Target, a DUF6362 domain-containing protein from Magnetococcaceae: MREQKWDAPAVAKRLEEAAFTMKRLPVKGLKPEEVRSAWPEVIHEFYDAYGWGTAEARLGPPSPAAIDRLDEVMGWLEWLEPDHRRLVWYRAERVPWKLLMRRFGRARSTLAAHWKSAIFQVVAVLNQGKRVRTF

Starting nanobody, numbered sequentially like the target: QWQLVESGGGLVQAGGSLRLSCTASGRTISNLDMGWYRQTAGNEREWVAFIKSDGSANYADSVKGRFTISRDNAKNTVYLQMNSLKPEDTAVYYCARVYLGPFGNLNVAYWGQGTPVTVSS

In silico complex, binder last:
């Protein structure tokens, strides 16, 4: 049996899946000040306009399997530098490039290159890893 | 299925100490972000503390300086050391698997069954 090999589309798809799973989890607690500095800043105009943070009641909680897949992806993010981690997570949430250009103060082509570089870094680490779970 | 199991609760006099433990059966929690919550009757669960996978910790203002969250990866266990206990710390304490969401909010994926703590005056 050949070892599983990751590519950029597969990584990006798992990141989007993880972001949707996160949105389905119940929110219980206030933002700790120290913790806020470690995570991407909220792009309020995007989240307020689309209401994704309030959709959890309609969709119900994610399955245990979806939580396991989310945990795997969260581990991938630890391999990225903080600025790349922020960009990748915003894109996984489908934040438009237009808003990211304003937020980061960079041209779209620059952000897209940074995003691509970060995705390929995840791909590289995954493919140099030992074995994936066997069936 | 796996579950979170809390222990170490009980009765204690004001000014005393307790250490709560949280262990998962059937799953490793050693590198997961974990939290402690508490609940009094008729109220929503209140966040107390969390510990990140890297060991860094954060606390609610009401317990800062008195409570310490810690992790022992070799024992697959997270602890809450509660010192200088006050009657208002009386609650059922819950261990939880948490995530730091993009809004800075704590999202909870799993709860433990709870361990009661009573602090008498």
């Amino acid at each position: 049996m050949r070892e599983q090999k990751w590519d950029a589309p597969a990584v990006a798809k798992r990141l989007e899946e993880a972001a949707f799973t996160m949105k389905r989890l119940p929110v219980k607690g206030l933002k700790p000040e120290e913790v806020r500095s470690a995570w991407p800043e909220v792009i309020h105009e995007f989240y307020d306009a689309y209401g994704w943070g309030t959709a959890e009641a309609r969709l119900g909680p994610p399955s245990p399997a979806a939580i396991d897949r989310l945990d795997e992806v969260m581990g991938w993010l630890e391999w990225l530098e903080p600025d790349h981690r922020r960009l990748v997570w915003y894109r996984a949430e489908r934040v438009p490039w237009k808003l990211l250009m304003r937020r980061f103060g960079r041209a779209r082509s620059t952000l897209a290159a940074h995003w691509k570089s970060a995705i390929f870094q995840v791909v590289a680490v995954l493919n140099q890893g030992k074995r994936v779970r066997t069936f | 299925q796996w579950q979170l199991v809390e222990s170490g609760g009980g009765l204690v006099q004001a000014g005393g100490s307790l250490r709560l433990s949280c262990t998962a059966s059937g799953r490793t929690i050693s590198n997961l972000d974990m939290g402690w919550y508490r609940q009094t009757a008729g109220n929503e669960r209140e966040w107390v503390a969390f510990i990140k996978s890297d060991g860094s910790a954060n606390y609610a203002d009401s317990v800062k300086g008195r409570f310490t969250i810690s992790r022992d990866n070799a024992k697959n266990t997270v602890y809450l050391q509660m010192n200088s206990l006050k009657p208002e710390d009386t609650a059922v304490y819950y261990c939880a698997r948490v995530y730091l969401g993009p809004f800075g909010n704590l999202n909870v994926a799993y709860w433990g069954q709870g361990t009661p703590v009573t602090v008498s005056s």

All structures and changes in binding here are computed predictions, not measurements.

The first trial is p.Asn105Glu in the binder's CDR3, where the asparagine rests against target Val27. Placed in the starting design, this mutation shifts predicted binding unfavorably, so the start remains the baseline. No reliable pose emerges, which leaves no new contacts to inspect. One possible reason is that a charged carboxylate is harder to strip of water beside a hydrophobic valine than a neutral amide is.

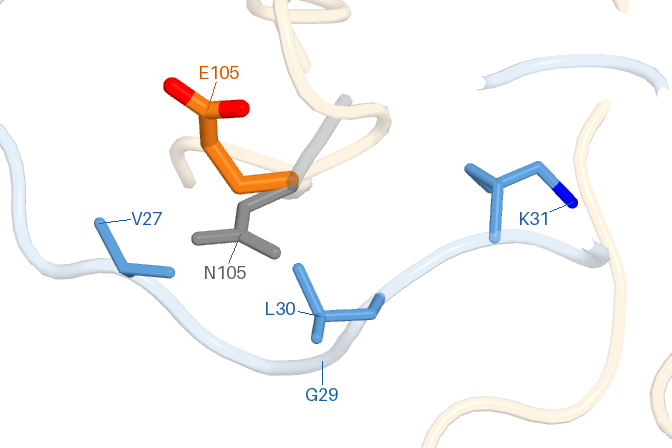
The p.Asn105Glu site, with the old side chain gray, the new one orange, and target Val27, Gly29, Leu30 and Lys31 blue. Only one of the repeated predictions is pictured each time, with dashes for its possible hydrogen bonds; only those that persist from model to model count as bonds in the text.

Next, p.Arg97Tyr replaces a CDR3 arginine that forms a salt bridge with target Asp71. This form of the binder is predicted to grip the target far less tightly and is dropped. The complex cannot be modelled with confidence, but tyrosine has no positive charge to offer the aspartate, so the missing ion pair is the natural suspect.

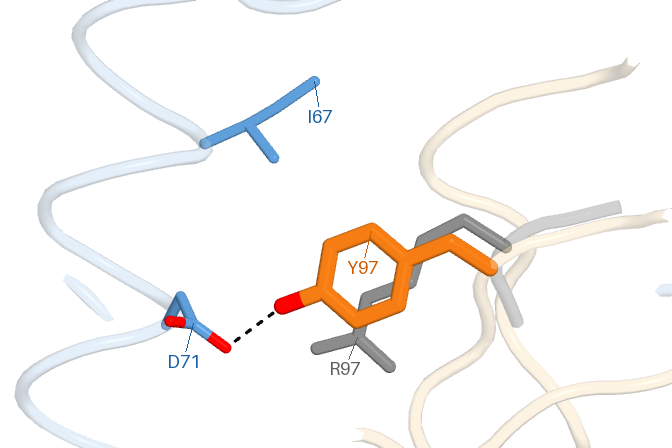
Binder p.Arg97Tyr beside target Ile67 and Asp71.

In CDR2, p.Asn58Lys changes a residue that lies against target Val35. Under this mutation, computed binding is essentially unaffected, and the baseline stays. The lysine finds no lasting partner, while binder Trp47 trades its contact with target Pro32 for one with Gly29. The asparagine's touch on the valine probably contributes little.

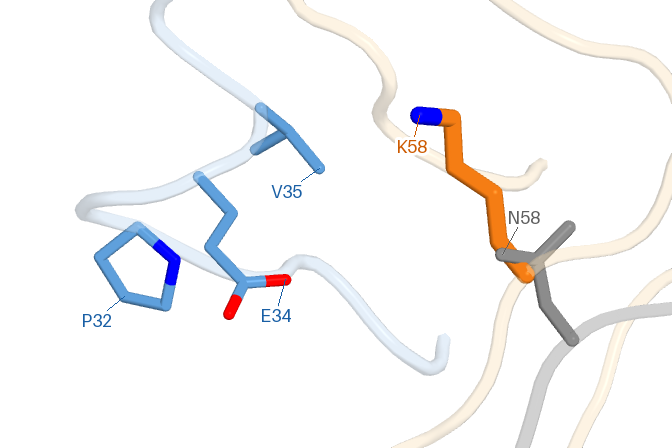
Binder p.Asn58Lys with target Pro32, Glu34 and Val35.

Back in CDR3, p.Asn107Met replaces an asparagine that contacts target Met22 and Leu25 and hydrogen-bonds to the Leu25 backbone. The predicted call is better, and this becomes the baseline. Methionine gives up the hydrogen bond but keeps both neighbors and also reaches target Pro26, Val27 and Trp52. A flexible, nonpolar chain likely suits this greasy patch better than an amide does. Elsewhere, a salt bridge appears between binder Lys64 and target Glu34, which may also help.

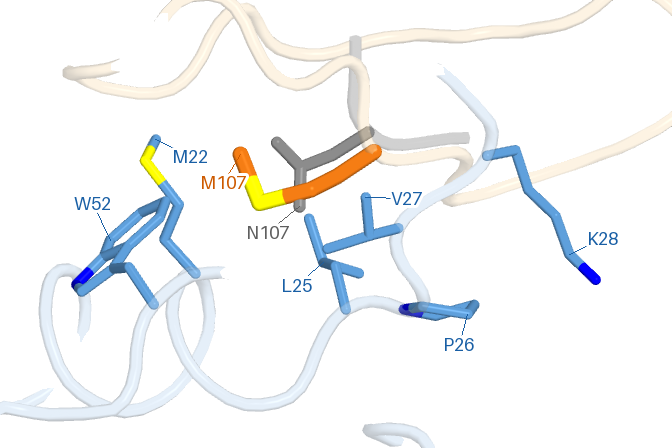
Binder p.Asn107Met among target Met22, Leu25, Pro26, Val27 and Trp52.

The neighboring mutation p.Leu106Tyr alters a residue whose main chain hydrogen-bonds to the main chain of target Lys28 and Gly29. Where it is made, modelled affinity slips, so leucine stays. Tyrosine keeps those bonds and lies along target Lys28 through Lys31. However, the binder's framework Tyr37 loses its hydrogen bond and packing with target Lys28, and binder Phe103 leaves target His44. The ring seems to gain its contacts at the expense of more useful ones.

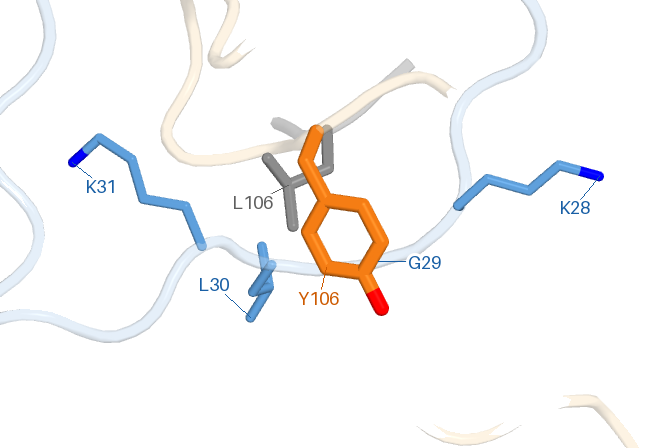
Binder p.Leu106Tyr alongside target Lys28, Gly29, Leu30 and Lys31.

In CDR1, p.Arg27Gly removes a side chain that forms salt bridges with target Asp68 and Asp71 and touches Phe135. Put into the baseline, it moves predicted binding in the unfavorable direction and is not kept. Glycine makes no stable contact, and binder Phe103 and Met107 lose touch with target His44 and Pro26, respectively. The likely cost is the lost charge pairing, perhaps along with a floppier loop.

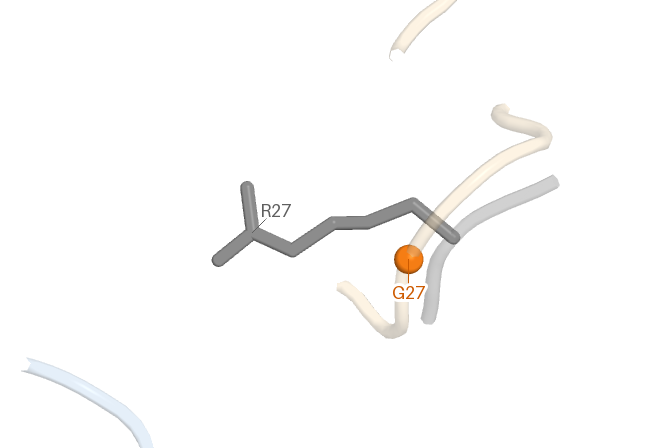
The p.Arg27Gly site, with the old binder laid onto the new pose and no target residue near enough to draw.

The CDR3 mutation p.Gly101Phe puts a ring where glycine has no consistent contact with the target. This form is expected to hold the target about as tightly, leaving the baseline as it is. Phenylalanine reaches target Met22, Tyr47 and Trp52, but binder Pro102 loses those same two aromatics, and the salt bridge from binder Lys64 to target Glu34 goes. Gains and losses appear to cancel.

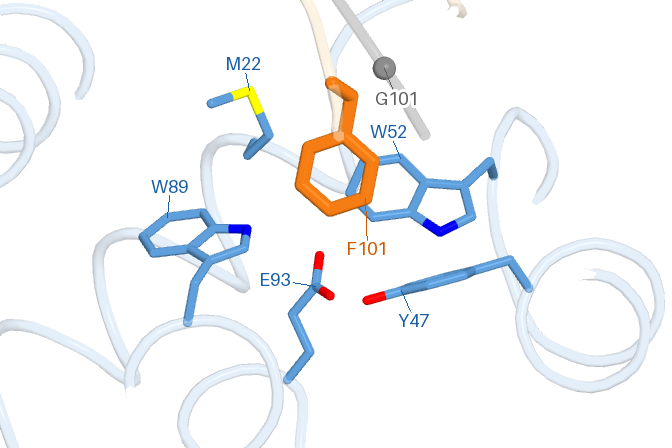
Binder p.Gly101Phe with target Met22, Tyr47, Trp52, Trp89 and Glu93.

At the same glycine, p.Gly101Leu introduces a branched aliphatic chain. Under this mutation, predicted binding is worse, and glycine stays. Leucine touches target Met22, Trp52 and Trp89, and binder Trp2 and Tyr37 pick up contacts elsewhere. Binder Pro102 and Lys64 suffer the same losses as in the previous trial. Unlike phenylalanine, leucine does not take over the contact with target Tyr47, which may be why it falls short of breaking even.

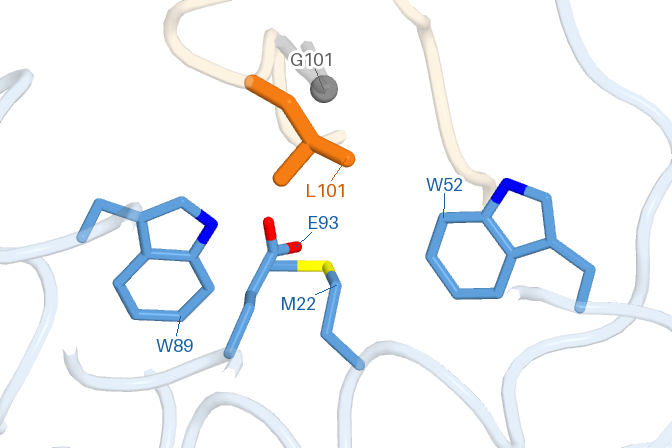
Binder p.Gly101Leu with target Met22, Trp52, Trp89 and Glu93, the old binder overlaid on the new pose.

Now p.Arg97Tyr returns, this time in the baseline carrying Met107, where the arginine still pairs with target Asp71. The computed call is worse, and the mutation is again set aside. This time there is a pose to read: tyrosine leans on the aspartate and hydrogen-bonds to it, while the binder loses contacts from Lys64, Pro102 and Phe103. A neutral hydrogen bond apparently does not replace the salt bridge.

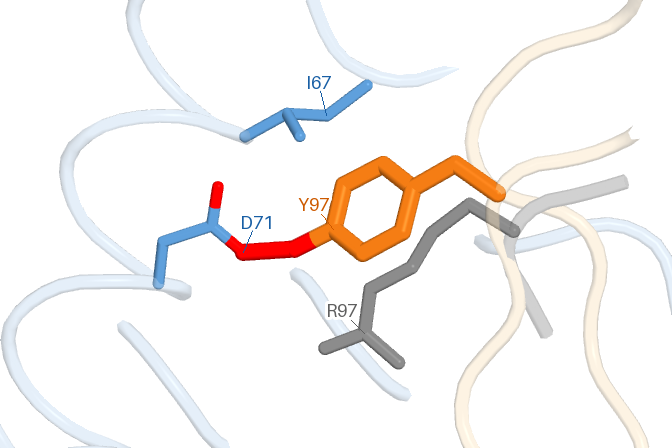
Binder p.Arg97Tyr in the Met107 background, with target Ile67 and Asp71.

With p.Arg97Gly, the side chain bridging to target Asp71 is removed altogether. Predicted affinity falls steeply, so arginine stays. No trustworthy pose is found. Taken with both tyrosine trials, this suggests that the charge pair anchors the interface, although glycine may also loosen the base of CDR3.

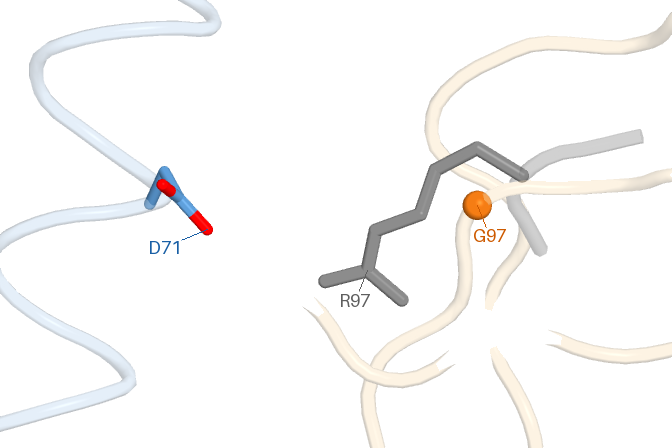
Binder p.Arg97Gly opposite target Asp71.

The CDR1 mutation p.Leu32Lys replaces a leucine that only grazes target Asp71. Placed in the baseline, it shifts predicted binding favorably and is carried forward with Met107. Lysine now sits against the aspartate. No salt bridge is modelled, but a positive side chain plausibly fits this acidic part of the target better than a hydrocarbon does.

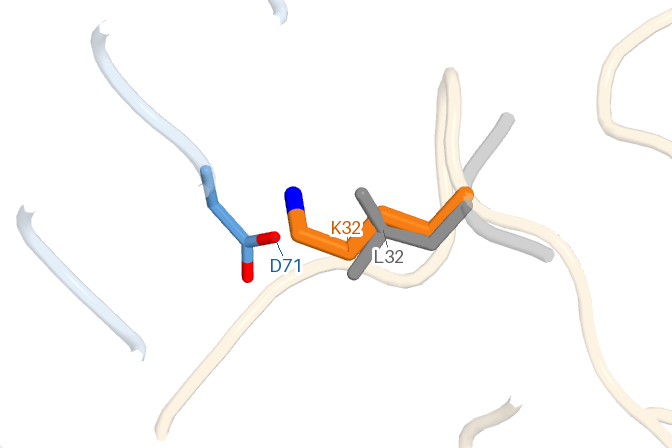
Binder p.Leu32Lys next to target Asp71.

Then p.Arg97Lys exchanges the arginine paired with target Asp71 for another basic residue. The lysine form is predicted to grip about as tightly, and the baseline keeps arginine. The salt bridge survives, while binder Gln1 gains a contact with target Pro64 and binder Leu100 loses one with target Val35. Set beside tyrosine and glycine, this implies that positive charge matters more here than arginine's particular shape.

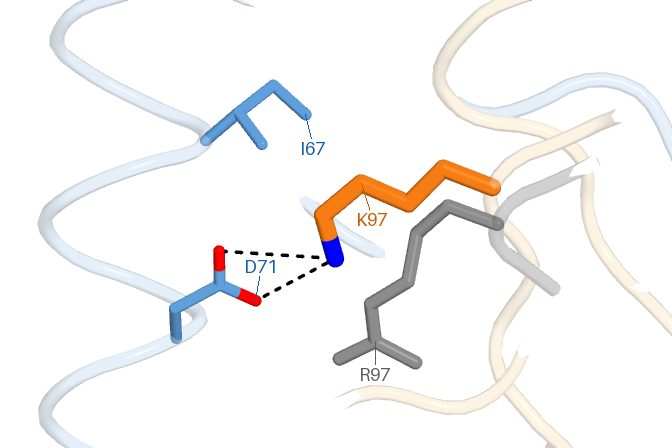
Binder p.Arg97Lys near target Ile67 and Asp71.

In CDR3, p.Pro102Trp replaces a proline that nestles against target Trp39, Tyr47 and Trp52 and hydrogen-bonds through its backbone to Trp39. Modelled binding is about the same under this mutation, so it is not adopted. The new tryptophan keeps both interactions with target Trp39 and exchanges the other two aromatics for target Trp89, with a few packing changes elsewhere. The extra bulk seems to relocate contact without adding value.

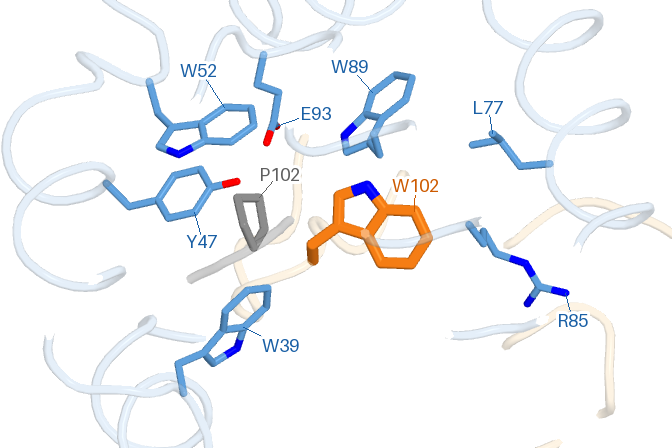
Binder p.Pro102Trp amid target residues including Trp39, Tyr47, Trp52 and Trp89.

The mutation p.Met107Val shortens the binder side chain that spans target Met22, Leu25, Pro26, Val27 and Trp52. The prediction comes out worse, and methionine stays. Valine holds on to all of that patch except target Met22. Being hydrophobic is apparently not enough: the position seems to reward reach as well, and a beta-branched residue may also sit less comfortably in the loop.

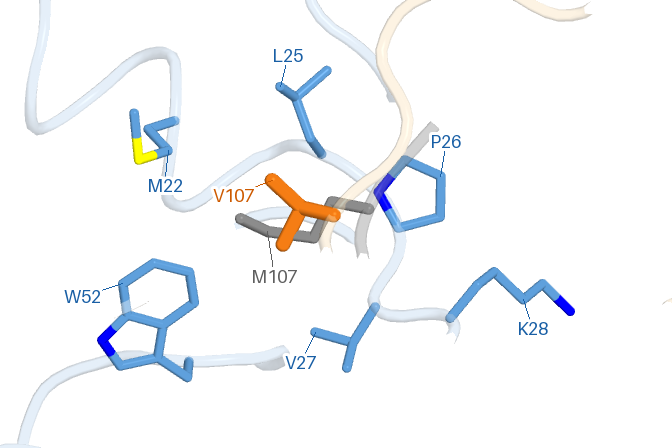
Binder p.Met107Val facing target Met22, Leu25, Pro26, Val27 and Trp52.

Also in CDR3, p.Tyr99Met replaces a tyrosine that packs against target Met22, Leu25 and Leu70 and hydrogen-bonds to Asp71. With this change, expected affinity drops, and tyrosine is retained. Methionine keeps only target Leu70, and the pose shifts. Binder Arg97 and Pro102 find additional partners, but binder Lys32 leaves target Asp71 and binder Tyr37 leaves target Lys28. Tyrosine probably sets the binder's position by serving the hydrophobic patch with its ring and the aspartate with its hydroxyl.

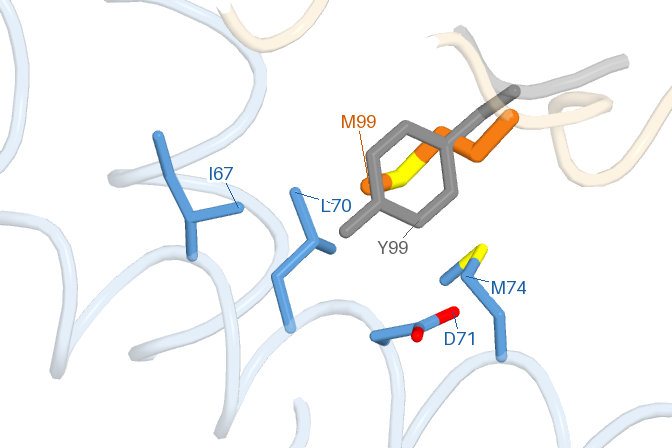
Binder p.Tyr99Met with target Ile67, Leu70, Asp71 and Met74, the old binder superimposed on the new pose.

In CDR1, p.Lys32Tyr swaps out the lysine lying against target Asp71. Introduced into the baseline, it shifts computed binding unfavorably and is discarded. Tyrosine still touches the aspartate, but binder Pro102 loses its hydrogen bond to target Trp39 and its contact with Trp52, and binder Met107 loses target Pro26. Since both leucine and tyrosine trail lysine, charge probably counts for more here than contact alone.

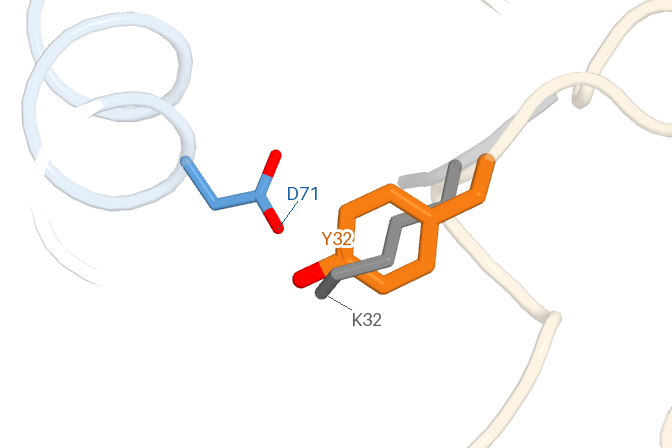
Binder p.Lys32Tyr beside target Asp71.

With p.Pro102Thr, a small polar residue replaces the CDR3 proline that contacts target Trp39, Tyr47 and Trp52. This form is predicted to grip the target more tightly and becomes the baseline. Threonine keeps only target Tyr47 of those partners and gives up the backbone hydrogen bond, but it meets target Tyr90 and hydrogen-bonds to Glu93. Binder Phe103 picks up target Trp39, and binder Leu106 settles against target Gly29. The bond to the glutamate, which neither proline nor tryptophan makes, is a plausible source of the gain.

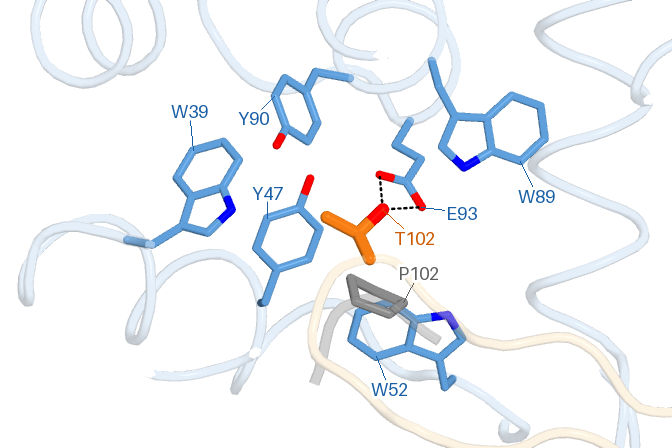
Binder p.Pro102Thr with target Trp39, Tyr47, Trp52, Trp89, Tyr90 and Glu93.

The best design overall is p.Leu32Lys + p.Pro102Thr + p.Asn107Met, which has a confidently modelled interface and is predicted to bind far better than the start.

Its sequence: QWQLVESGGGLVQAGGSLRLSCTASGRTISNKDMGWYRQTAGNEREWVAFIKSDGSANYADSVKGRFTISRDNAKNTVYLQMNSLKPEDTAVYYCARVYLGTFGNLMVAYWGQGTPVTVSS

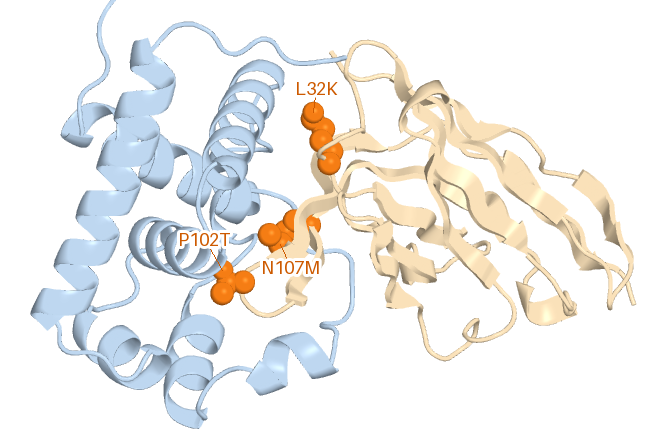
The whole final complex, target pale blue and binder pale orange, with the side chains that differ from the start as orange spheres.

For this target, the predictions favor positive charge facing its Asp68 and Asp71: on the binder, that means arginine at 27, lysine at 32, and arginine or lysine at 97. The target's hydrophobic patch around Met22 and Leu25 favors a long, nonpolar residue such as methionine at binder 107, plus tyrosine at 99, which links that patch to the acidic one. At binder 102, they favor threonine, a small hydrogen-bond donor within reach of target Glu93. The best model also retains backbone pairing from binder Leu106 and Val108 to target Lys28 and Pro26, supported by the binder's framework Tyr37 and Trp111.

The predictions argue against neutralizing those basic binder positions, shortening 107, replacing the tyrosine at 99 with methionine, or putting glutamate at 105. Extra bulk at 101, 102 or 106 is neutral at best in these trials, apparently because each new contact comes at the price of an existing one.